Client: What is the target, and where does the binder sit?

Consultant: It is the epsilon chain of ATP synthase from an unclassified Actinomycetota bacterium. The site spans a face of beta strands, adjoining loops and a nearby helix. All structures and outcomes here are computed predictions about the interface, not measurements.

Client: The target sequence is MEEKNTKKKIKITVVTPEGKVFEGNVDFISIPAKSGSLGILPRHVPLIAQLKTGILKVVDDSNTTLIGVCRGYFEFIGDKANVLTERAVITTSDKKEETLEEFKKKHDITQEITEETRKVAGAIAKMKTLRH

The starting binder, a 77-residue helical miniprotein, is DDEIDEILDFLYPFLQRFLKVNKDPEVILDFILLILRFIKELAKKNPDDDDAQKLYKFAKRQLEKVFGELAEEELNN

Modelled complex:
Amino acid sequence: MEEKNTKKKIKITVVTPEGKVFEGNVDFISIPAKSGSLGILPRHVPLIAQLKTGILKVVDDSNTTLIGVCRGYFEFIGDKANVLTERAVITTSDKKEETLEEFKKKHDITQEITEETRKVAGAIAKMKTLRH
Amino acid sequence: DDEIDEILDFLYPFLQRFLKVNKDPEVILDFILLILRFIKELAKKNPDDDDAQKLYKFAKRQLEKVFGELAEEELNN
């Protein structure tokens, strides 16, 4: 139960196909975007970004939570942050590299199948979906 | 039932905004495949829910039509 609104915060939700991994109101979010690490504060302009395998960090006062994420997408609008990712695990500074290595192994297998499908579908979708 | 509504309420607006911003077919496909994994898991968790099964079956069929045999093989058909 969240009862605080004494200062501007971001409501962040991190979900995977298996369920919600994190939900909370935080002061700051750092995301591992494809373009590089991005920091998000309240009142940030609307943003949608593709995530790469990395560490999503959330900071609430003195508390820092590290969340390992893999392929996914981040959305920020109206002080709400939504993260869709195939896998996410809360981790620690000591274990983050192990977590990321584990994600890269599974993500590589999934990415291989997705890459093949992407190649074929890109050509077909452009011809069928956009023309229709 | 309530779980399906919760997922759709989360996914659908995200998808709408995503498609307005992103025009790269590779990125769009990657996002749709991720969405399909969410729908597949929803269907697995709700084997008796007709709406969840219909949504998964529909999404899988659309993917098959666009991607041919690759989508069918990927989804273990």

The opening round is p.Tyr56Lys, in the binder's third helix, where tyrosine has no steady target contact. Is it a predicted improvement or a regression?

Consultant: A large improvement, making this the current lead. Lysine has no steady contact either, but the pose shifts, and binder Glu6 gains a salt bridge with target Lys20 while nearing the like-charged Glu23. The benefit may be indirect.

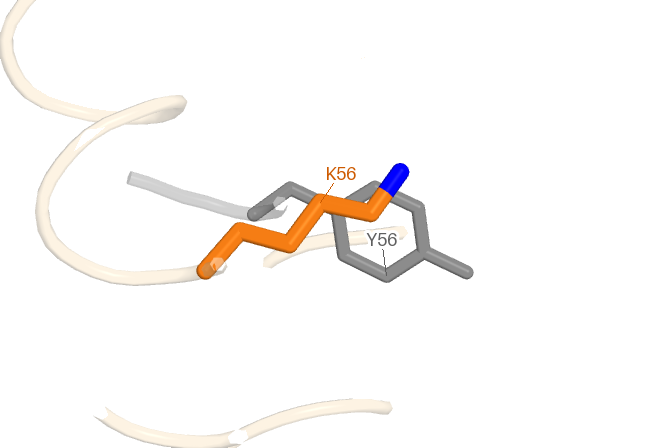
The p.Tyr56Lys site, old binder overlaid on the new pose, with no target residue near enough to draw; close-ups show old side chains gray, new ones orange and target residues blue. In every panel, a dashed line is a polar contact in that particular model; the text follows the consensus of the predictions, so the two can differ.

Client: Next, p.Glu6Arg reverses that first-helix charge beside target Lys20 and Glu23. I claim it binds better. Do the predictions agree?

Consultant: They disagree; it is about equal and is not kept. Arginine loses the salt bridge and puts positive charge near Lys20, but ends the clash of charges with Glu23, so the effects may cancel.

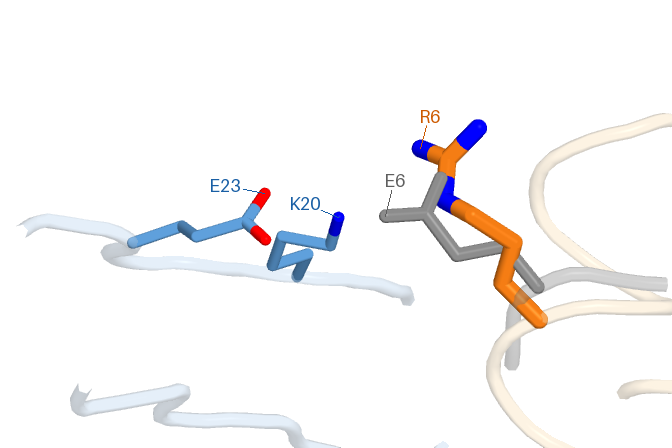
The p.Glu6Arg substitution with target Lys20 and Glu23.

Client: Binder Phe10 rests on target Thr13, Val15, Asn82 and Leu84, and second-helix Leu34 on target Tyr73, Leu84 and Glu86. Would p.Phe10Leu/p.Leu34Pro leave binding unaffected?

Consultant: No, predicted binding drops sharply, and no reliable pose emerges. Helix-breaking proline is the likelier culprit, though this pair cannot establish that.

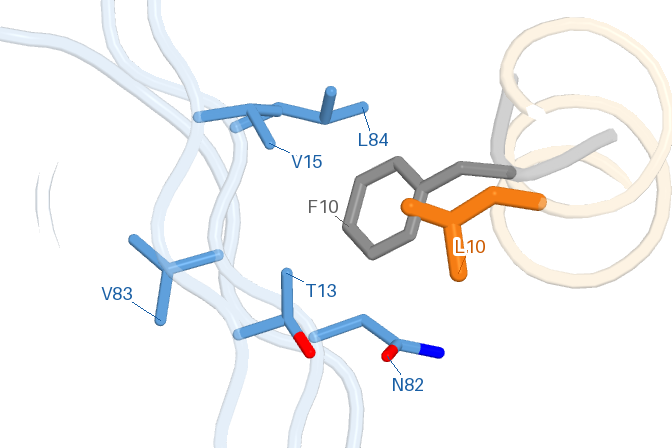
The p.Phe10Leu substitution, overlaid on the earlier pose, with target Thr13, Val15, Asn82 and Leu84.

Client: Binder Leu11 touches target Leu84, and binder Glu26 forms a salt bridge with target Arg118. Which way does p.Leu11Ala/p.Glu26Gln shift affinity?

Consultant: Steeply downward, by prediction, with no trustworthy placement of the binder. Alanine removes hydrophobic bulk and glutamine removes a charge; either could be responsible.

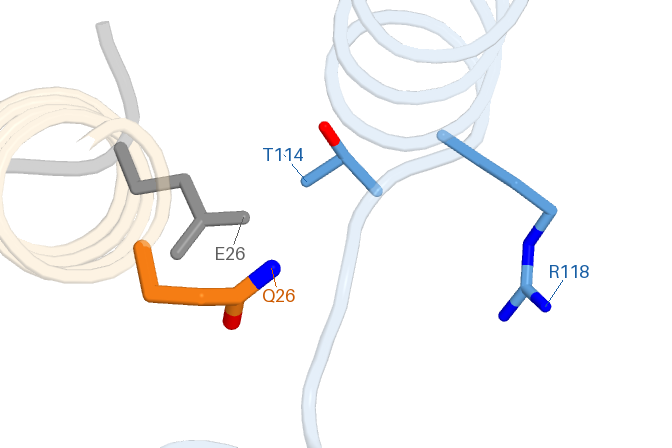
The p.Glu26Gln substitution with target Thr114 and Arg118.

Client: Third-helix Phe67 lies against the target's helix at Thr117, Val120, Ala121 and Ile124. Is p.Phe67Trp an improvement or a regression?

Consultant: Neither; it is modelled on par, so phenylalanine stays. Tryptophan keeps only Ala121, suggesting that the fit here matters little.

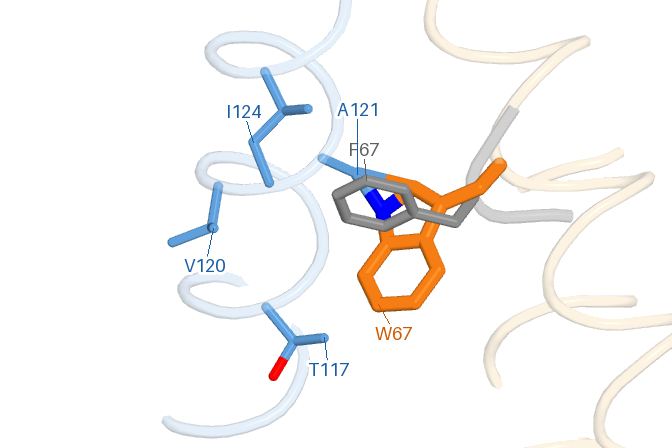
The p.Phe67Trp substitution with target Thr117, Val120, Ala121 and Ile124.

Client: Now p.Leu34Pro alone, replacing the leucine against target Tyr73, Leu84 and Glu86. Claim: it beats the current lead. Agree?

Consultant: Disagree; predicted binding is far worse, again without a credible pose. This substitution suffices to explain the earlier pair's result. Proline lacks the backbone hydrogen a helix needs, so it probably distorts the second helix besides removing leucine's packing.

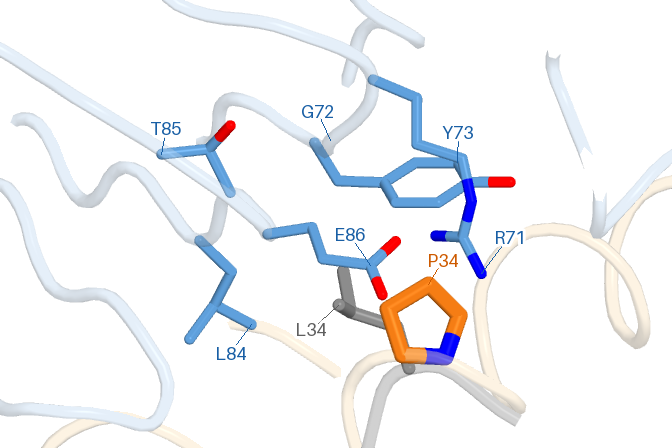
The p.Leu34Pro substitution, overlaid on the earlier pose, with target Tyr73, Leu84 and Glu86.

Client: Along that helix, Phe38 covers target Val15, Thr16, Pro17 and Leu84, and Glu41 touches target Pro17. Is it true that p.Phe38Pro/p.Glu41Arg leaves binding unchanged?

Consultant: No, computed binding falls heavily, and the complex cannot be placed with confidence. Trading an aromatic ring for a mid-helix proline is the probable cause, although arginine's share is unknown.

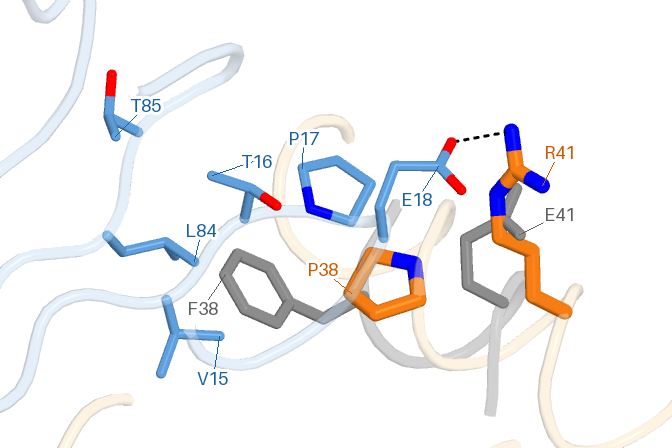
The p.Phe38Pro/p.Glu41Arg substitutions with target Val15, Thr16, Pro17 and Leu84.

Client: Binder Leu33 only grazes target Arg71 and Ile113, and binder Lys60 has no stable contact. Predict the direction for p.Leu33Asn/p.Lys60Leu.

Consultant: Upward; affinity likely rises, and this becomes the current lead. Asparagine hydrogen-bonds to the backbone of target Glu112 and Thr114 and touches Ile113. Leucine rests against target Glu116, which also gains a salt bridge from binder Lys56. Closer engagement of the target's helix may explain it, but neither substitution can take sole credit.

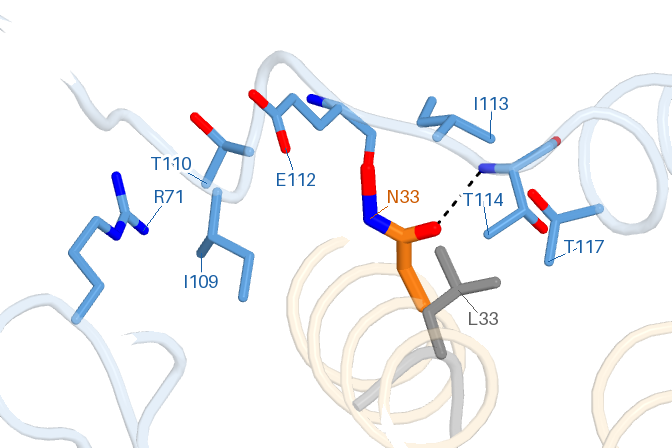
The p.Leu33Asn substitution with target Arg71, Glu112, Ile113 and Thr114.

Client: Then p.Lys56Thr replaces the lysine now paired with target Glu116. Improvement or regression?

Consultant: A predicted regression. Threonine, short and uncharged, makes no lasting contact. The lost salt bridge plausibly matters in this pose, even though lysine's original gain came without it.

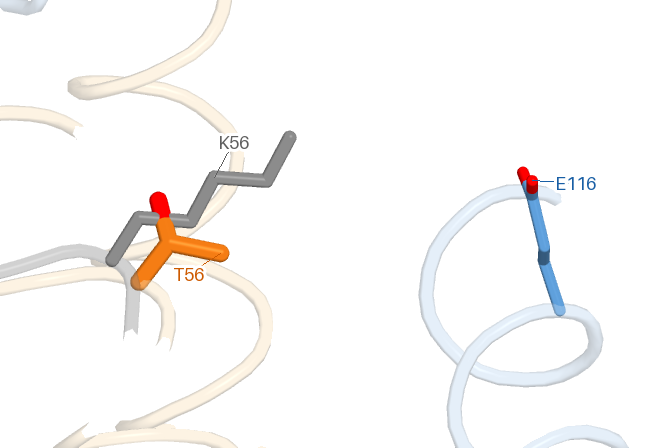
The p.Lys56Thr substitution with target Glu116.

Client: Binder Phe10 still sits on target Thr13, Val15, Asn82 and Leu84, while binder Glu26 now lacks a steady partner. Suppose I claim p.Phe10Ile/p.Glu26Asp binds better?

Consultant: The predictions agree, and it becomes the current lead. Isoleucine keeps Thr13 and Asn82, and aspartate has no regular contact. Binder Glu3 gains a hydrogen bond to the backbone of target Lys20, and binder Phe14 reaches target Ile48. A smaller side chain may let the first helix settle differently, but the substitutions are not separated.

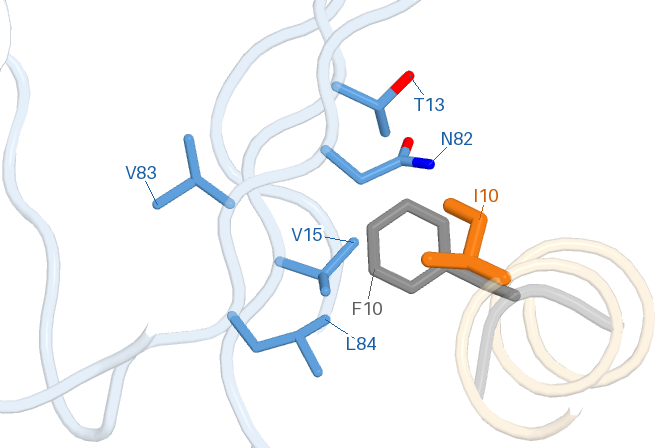
The p.Phe10Ile substitution with target Thr13, Val15, Asn82 and Leu84.

Client: First-helix Arg17 forms a salt bridge with target Glu75 and touches Ile77. Would p.Arg17Trp leave binding unaffected?

Consultant: Yes, essentially, in the model, so arginine stays. Tryptophan lies against target Ile48 instead, perhaps making up for the salt bridge with hydrophobic contact.

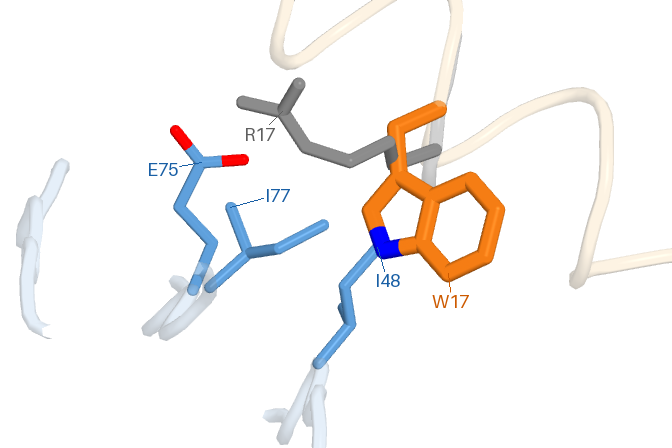
The p.Arg17Trp substitution with target Ile48, Glu75 and Ile77.

Client: Third-helix Ala71 has no consistent target contact. Where does p.Ala71Leu move affinity?

Consultant: In neither direction; it is likely unchanged, and alanine stays. Leucine reaches target Met127, but that contact seems too peripheral to help.

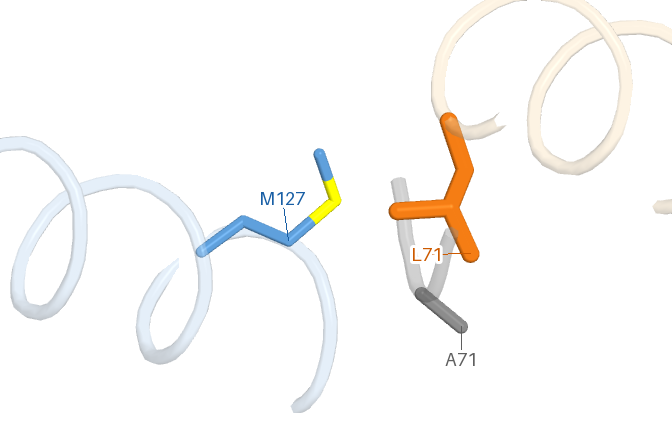
The p.Ala71Leu substitution, old binder overlaid on the new pose, with target Met127.

Client: Binder Ile10 touches target Thr13 and Asn82. Is p.Ile10Asn better or worse than the current lead?

Consultant: Much worse, as predicted. Asparagine hardly reaches Asn82, binder Glu3 loses its hydrogen bond, and binder Ile7 leaves target Gly19. Although those partners at position 10 are polar, it apparently needs a hydrophobic side chain, such as isoleucine or phenylalanine, to seat the helix.

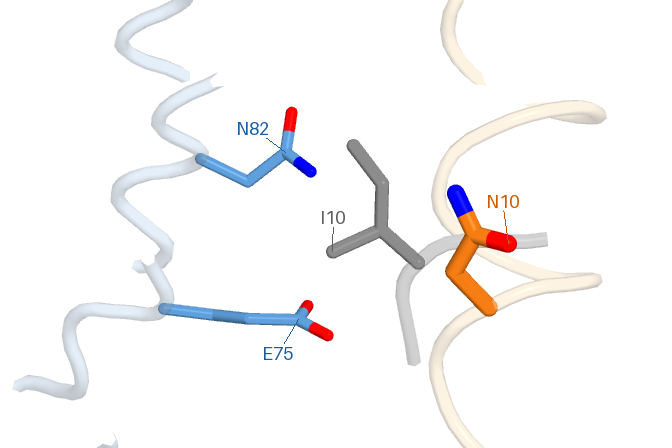
The p.Ile10Asn substitution, old binder overlaid on the new pose, with target Glu75 and Asn82.

Client: Second-helix Ile35 just brushes target Leu84. Claim: p.Ile35Phe is the better binder. Agree or disagree?

Consultant: Disagree; it is expected to bind worse. The ring finds no steady target contact, and binder Phe14 loses target Ile48. The added bulk may disturb the binder's own packing.

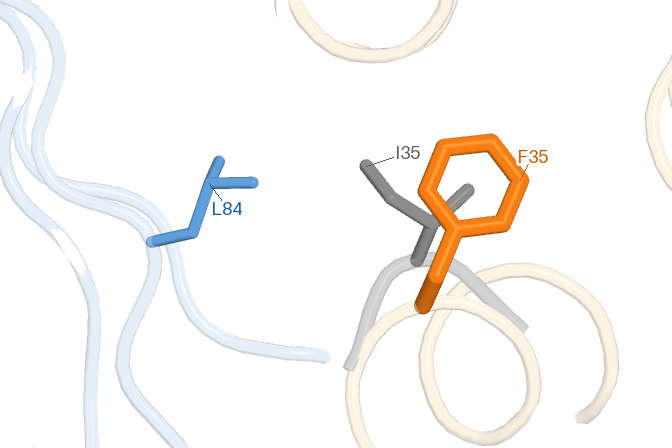
The p.Ile35Phe substitution with target Leu84.

Client: Binder Glu41 leans on target Pro17, while binder Leu42 has no settled contact. Is binding indifferent to p.Glu41Gly/p.Leu42His?

Consultant: No, predicted binding drops. Glycine scarcely meets Pro17, and histidine gains no partner. Glycine may loosen the helix, or histidine may suit the fold less than leucine does.

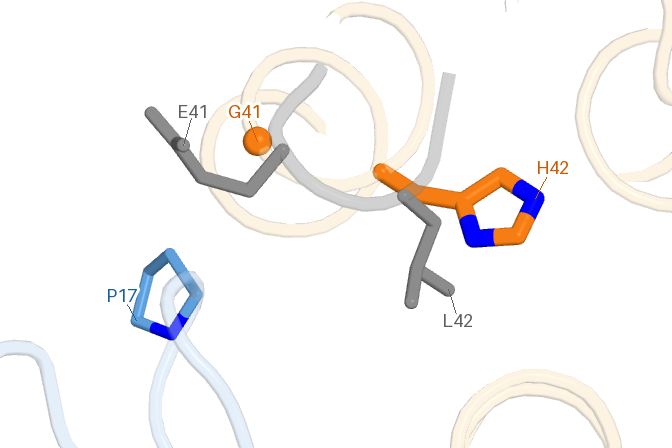
The p.Glu41Gly/p.Leu42His substitutions with target Pro17.

Client: Binder Ile7 sits on target Val15 and Gly19, and binder Phe38 on target Val15, Thr16, Pro17 and Leu84. Which direction for p.Ile7Asn/p.Phe38Ile?

Consultant: Downward; affinity likely drops. Asparagine only skims Val15 and Lys20, while isoleucine keeps the ring's partners except Leu84. Thinner hydrophobic cover probably costs binding, though either substitution could dominate.

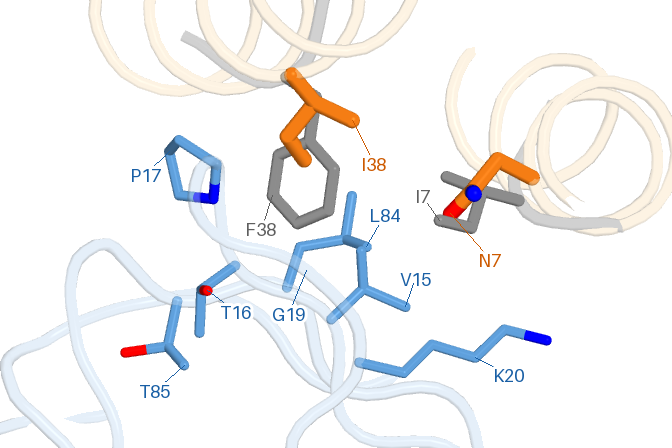
The p.Ile7Asn/p.Phe38Ile substitutions with target Val15, Pro17, Gly19 and Leu84.

Client: Binder Phe14 nestles among target Ile48, Tyr73, Phe74, Glu75 and Leu84, and binder Arg17 contacts Glu75 and Ile77. Is p.Phe14Trp/p.Arg17Gln an improvement or a regression?

Consultant: A large predicted regression. Tryptophan hydrogen-bonds to Glu75 and reaches target Val83 but loses Ile48, while glutamine makes only glancing contacts. The bigger ring may fit poorly, or the salt bridge may be missed when no hydrophobic contact replaces it.

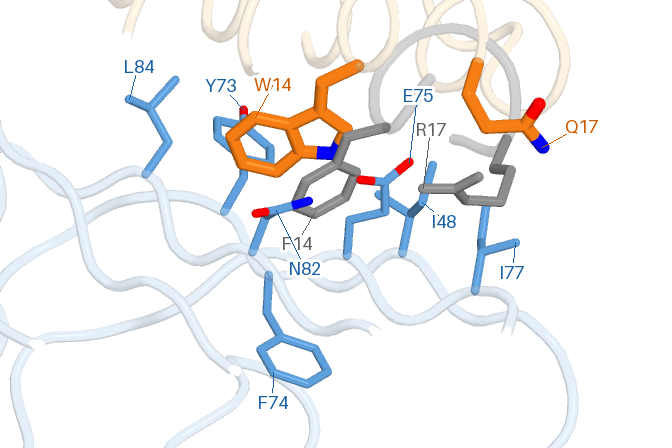
The p.Phe14Trp/p.Arg17Gln substitutions with target Ile48, Tyr73, Glu75 and Ile77.

Client: Second-helix Val27 lightly touches target Tyr73. I say p.Val27Phe binds better. Do you agree?

Consultant: No; it is computed to be about equal and is not kept. Phenylalanine merely grazes target Gln50 and Tyr73, so its extra surface seems to go unused.

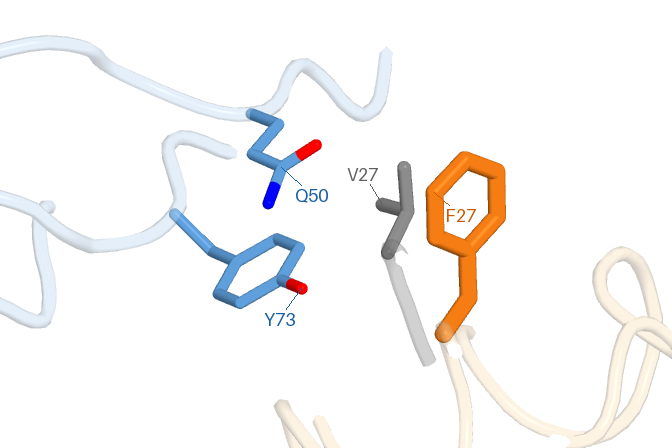
The p.Val27Phe substitution with target Gln50 and Tyr73.

Client: In the current lead, binder Asn33 hydrogen-bonds to target Thr117. Would p.Asn33Gln leave binding as it is?

Consultant: Yes, predicted binding is essentially unaffected, and asparagine stays. Glutamine rests on Thr117 without the hydrogen bond, suggesting that bond is dispensable.

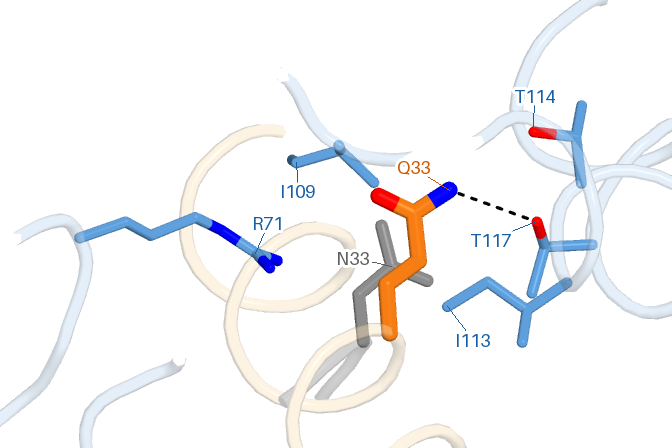
The p.Asn33Gln substitution with target Ile113, Thr114 and Thr117.

Client: Which design is best overall?

Consultant: The one carrying p.Phe10Ile/p.Glu26Asp/p.Leu33Asn/p.Tyr56Lys/p.Lys60Leu. It is predicted to bind far better than the start, with a confidently modelled interface. Its sequence is DDEIDEILDILYPFLQRFLKVNKDPDVILDFINLILRFIKELAKKNPDDDDAQKLKKFALRQLEKVFGELAEEELNN

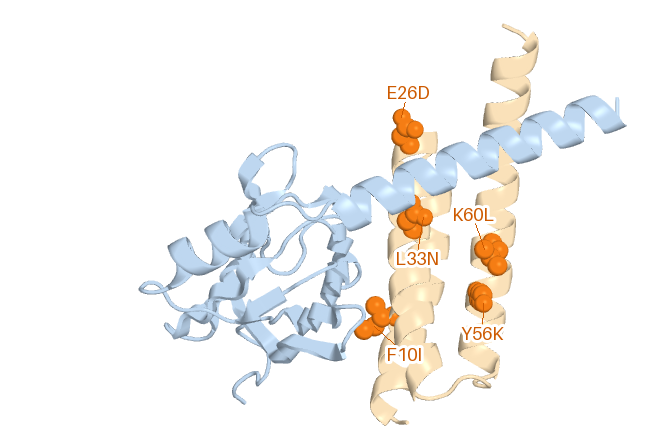
The final complex, target pale blue and binder pale orange, with side chains that differ from the start as orange spheres.

Client: So what does this target want from a binder?

Consultant: The predictions favor hydrophobic side chains on two intact helices, covering the target's strands around Val15, Ile48, Tyr73 and Leu84. On the binder, that means Ile7, Ile10, Leu11, Phe14, Phe18, Phe31, Leu34 and Phe38. The evidence is clearest at positions 10 and 34; the others change only in pairs or go untested.

Around that patch, the modelled salt bridges join binder Asp30 to target Arg71, binder Arg37 to target Glu86, and binder Arg17 to target Glu75, although tryptophan serves equally at 17. Either amide suits binder position 33. Lysine is favored at 56, though its salt bridge is not a steady feature of the final interface.

The predictions argue against proline in the second helix, a small polar residue at 10 and an aromatic ring at 35, and they give no reward for extra bulk at 27, 67 or 71.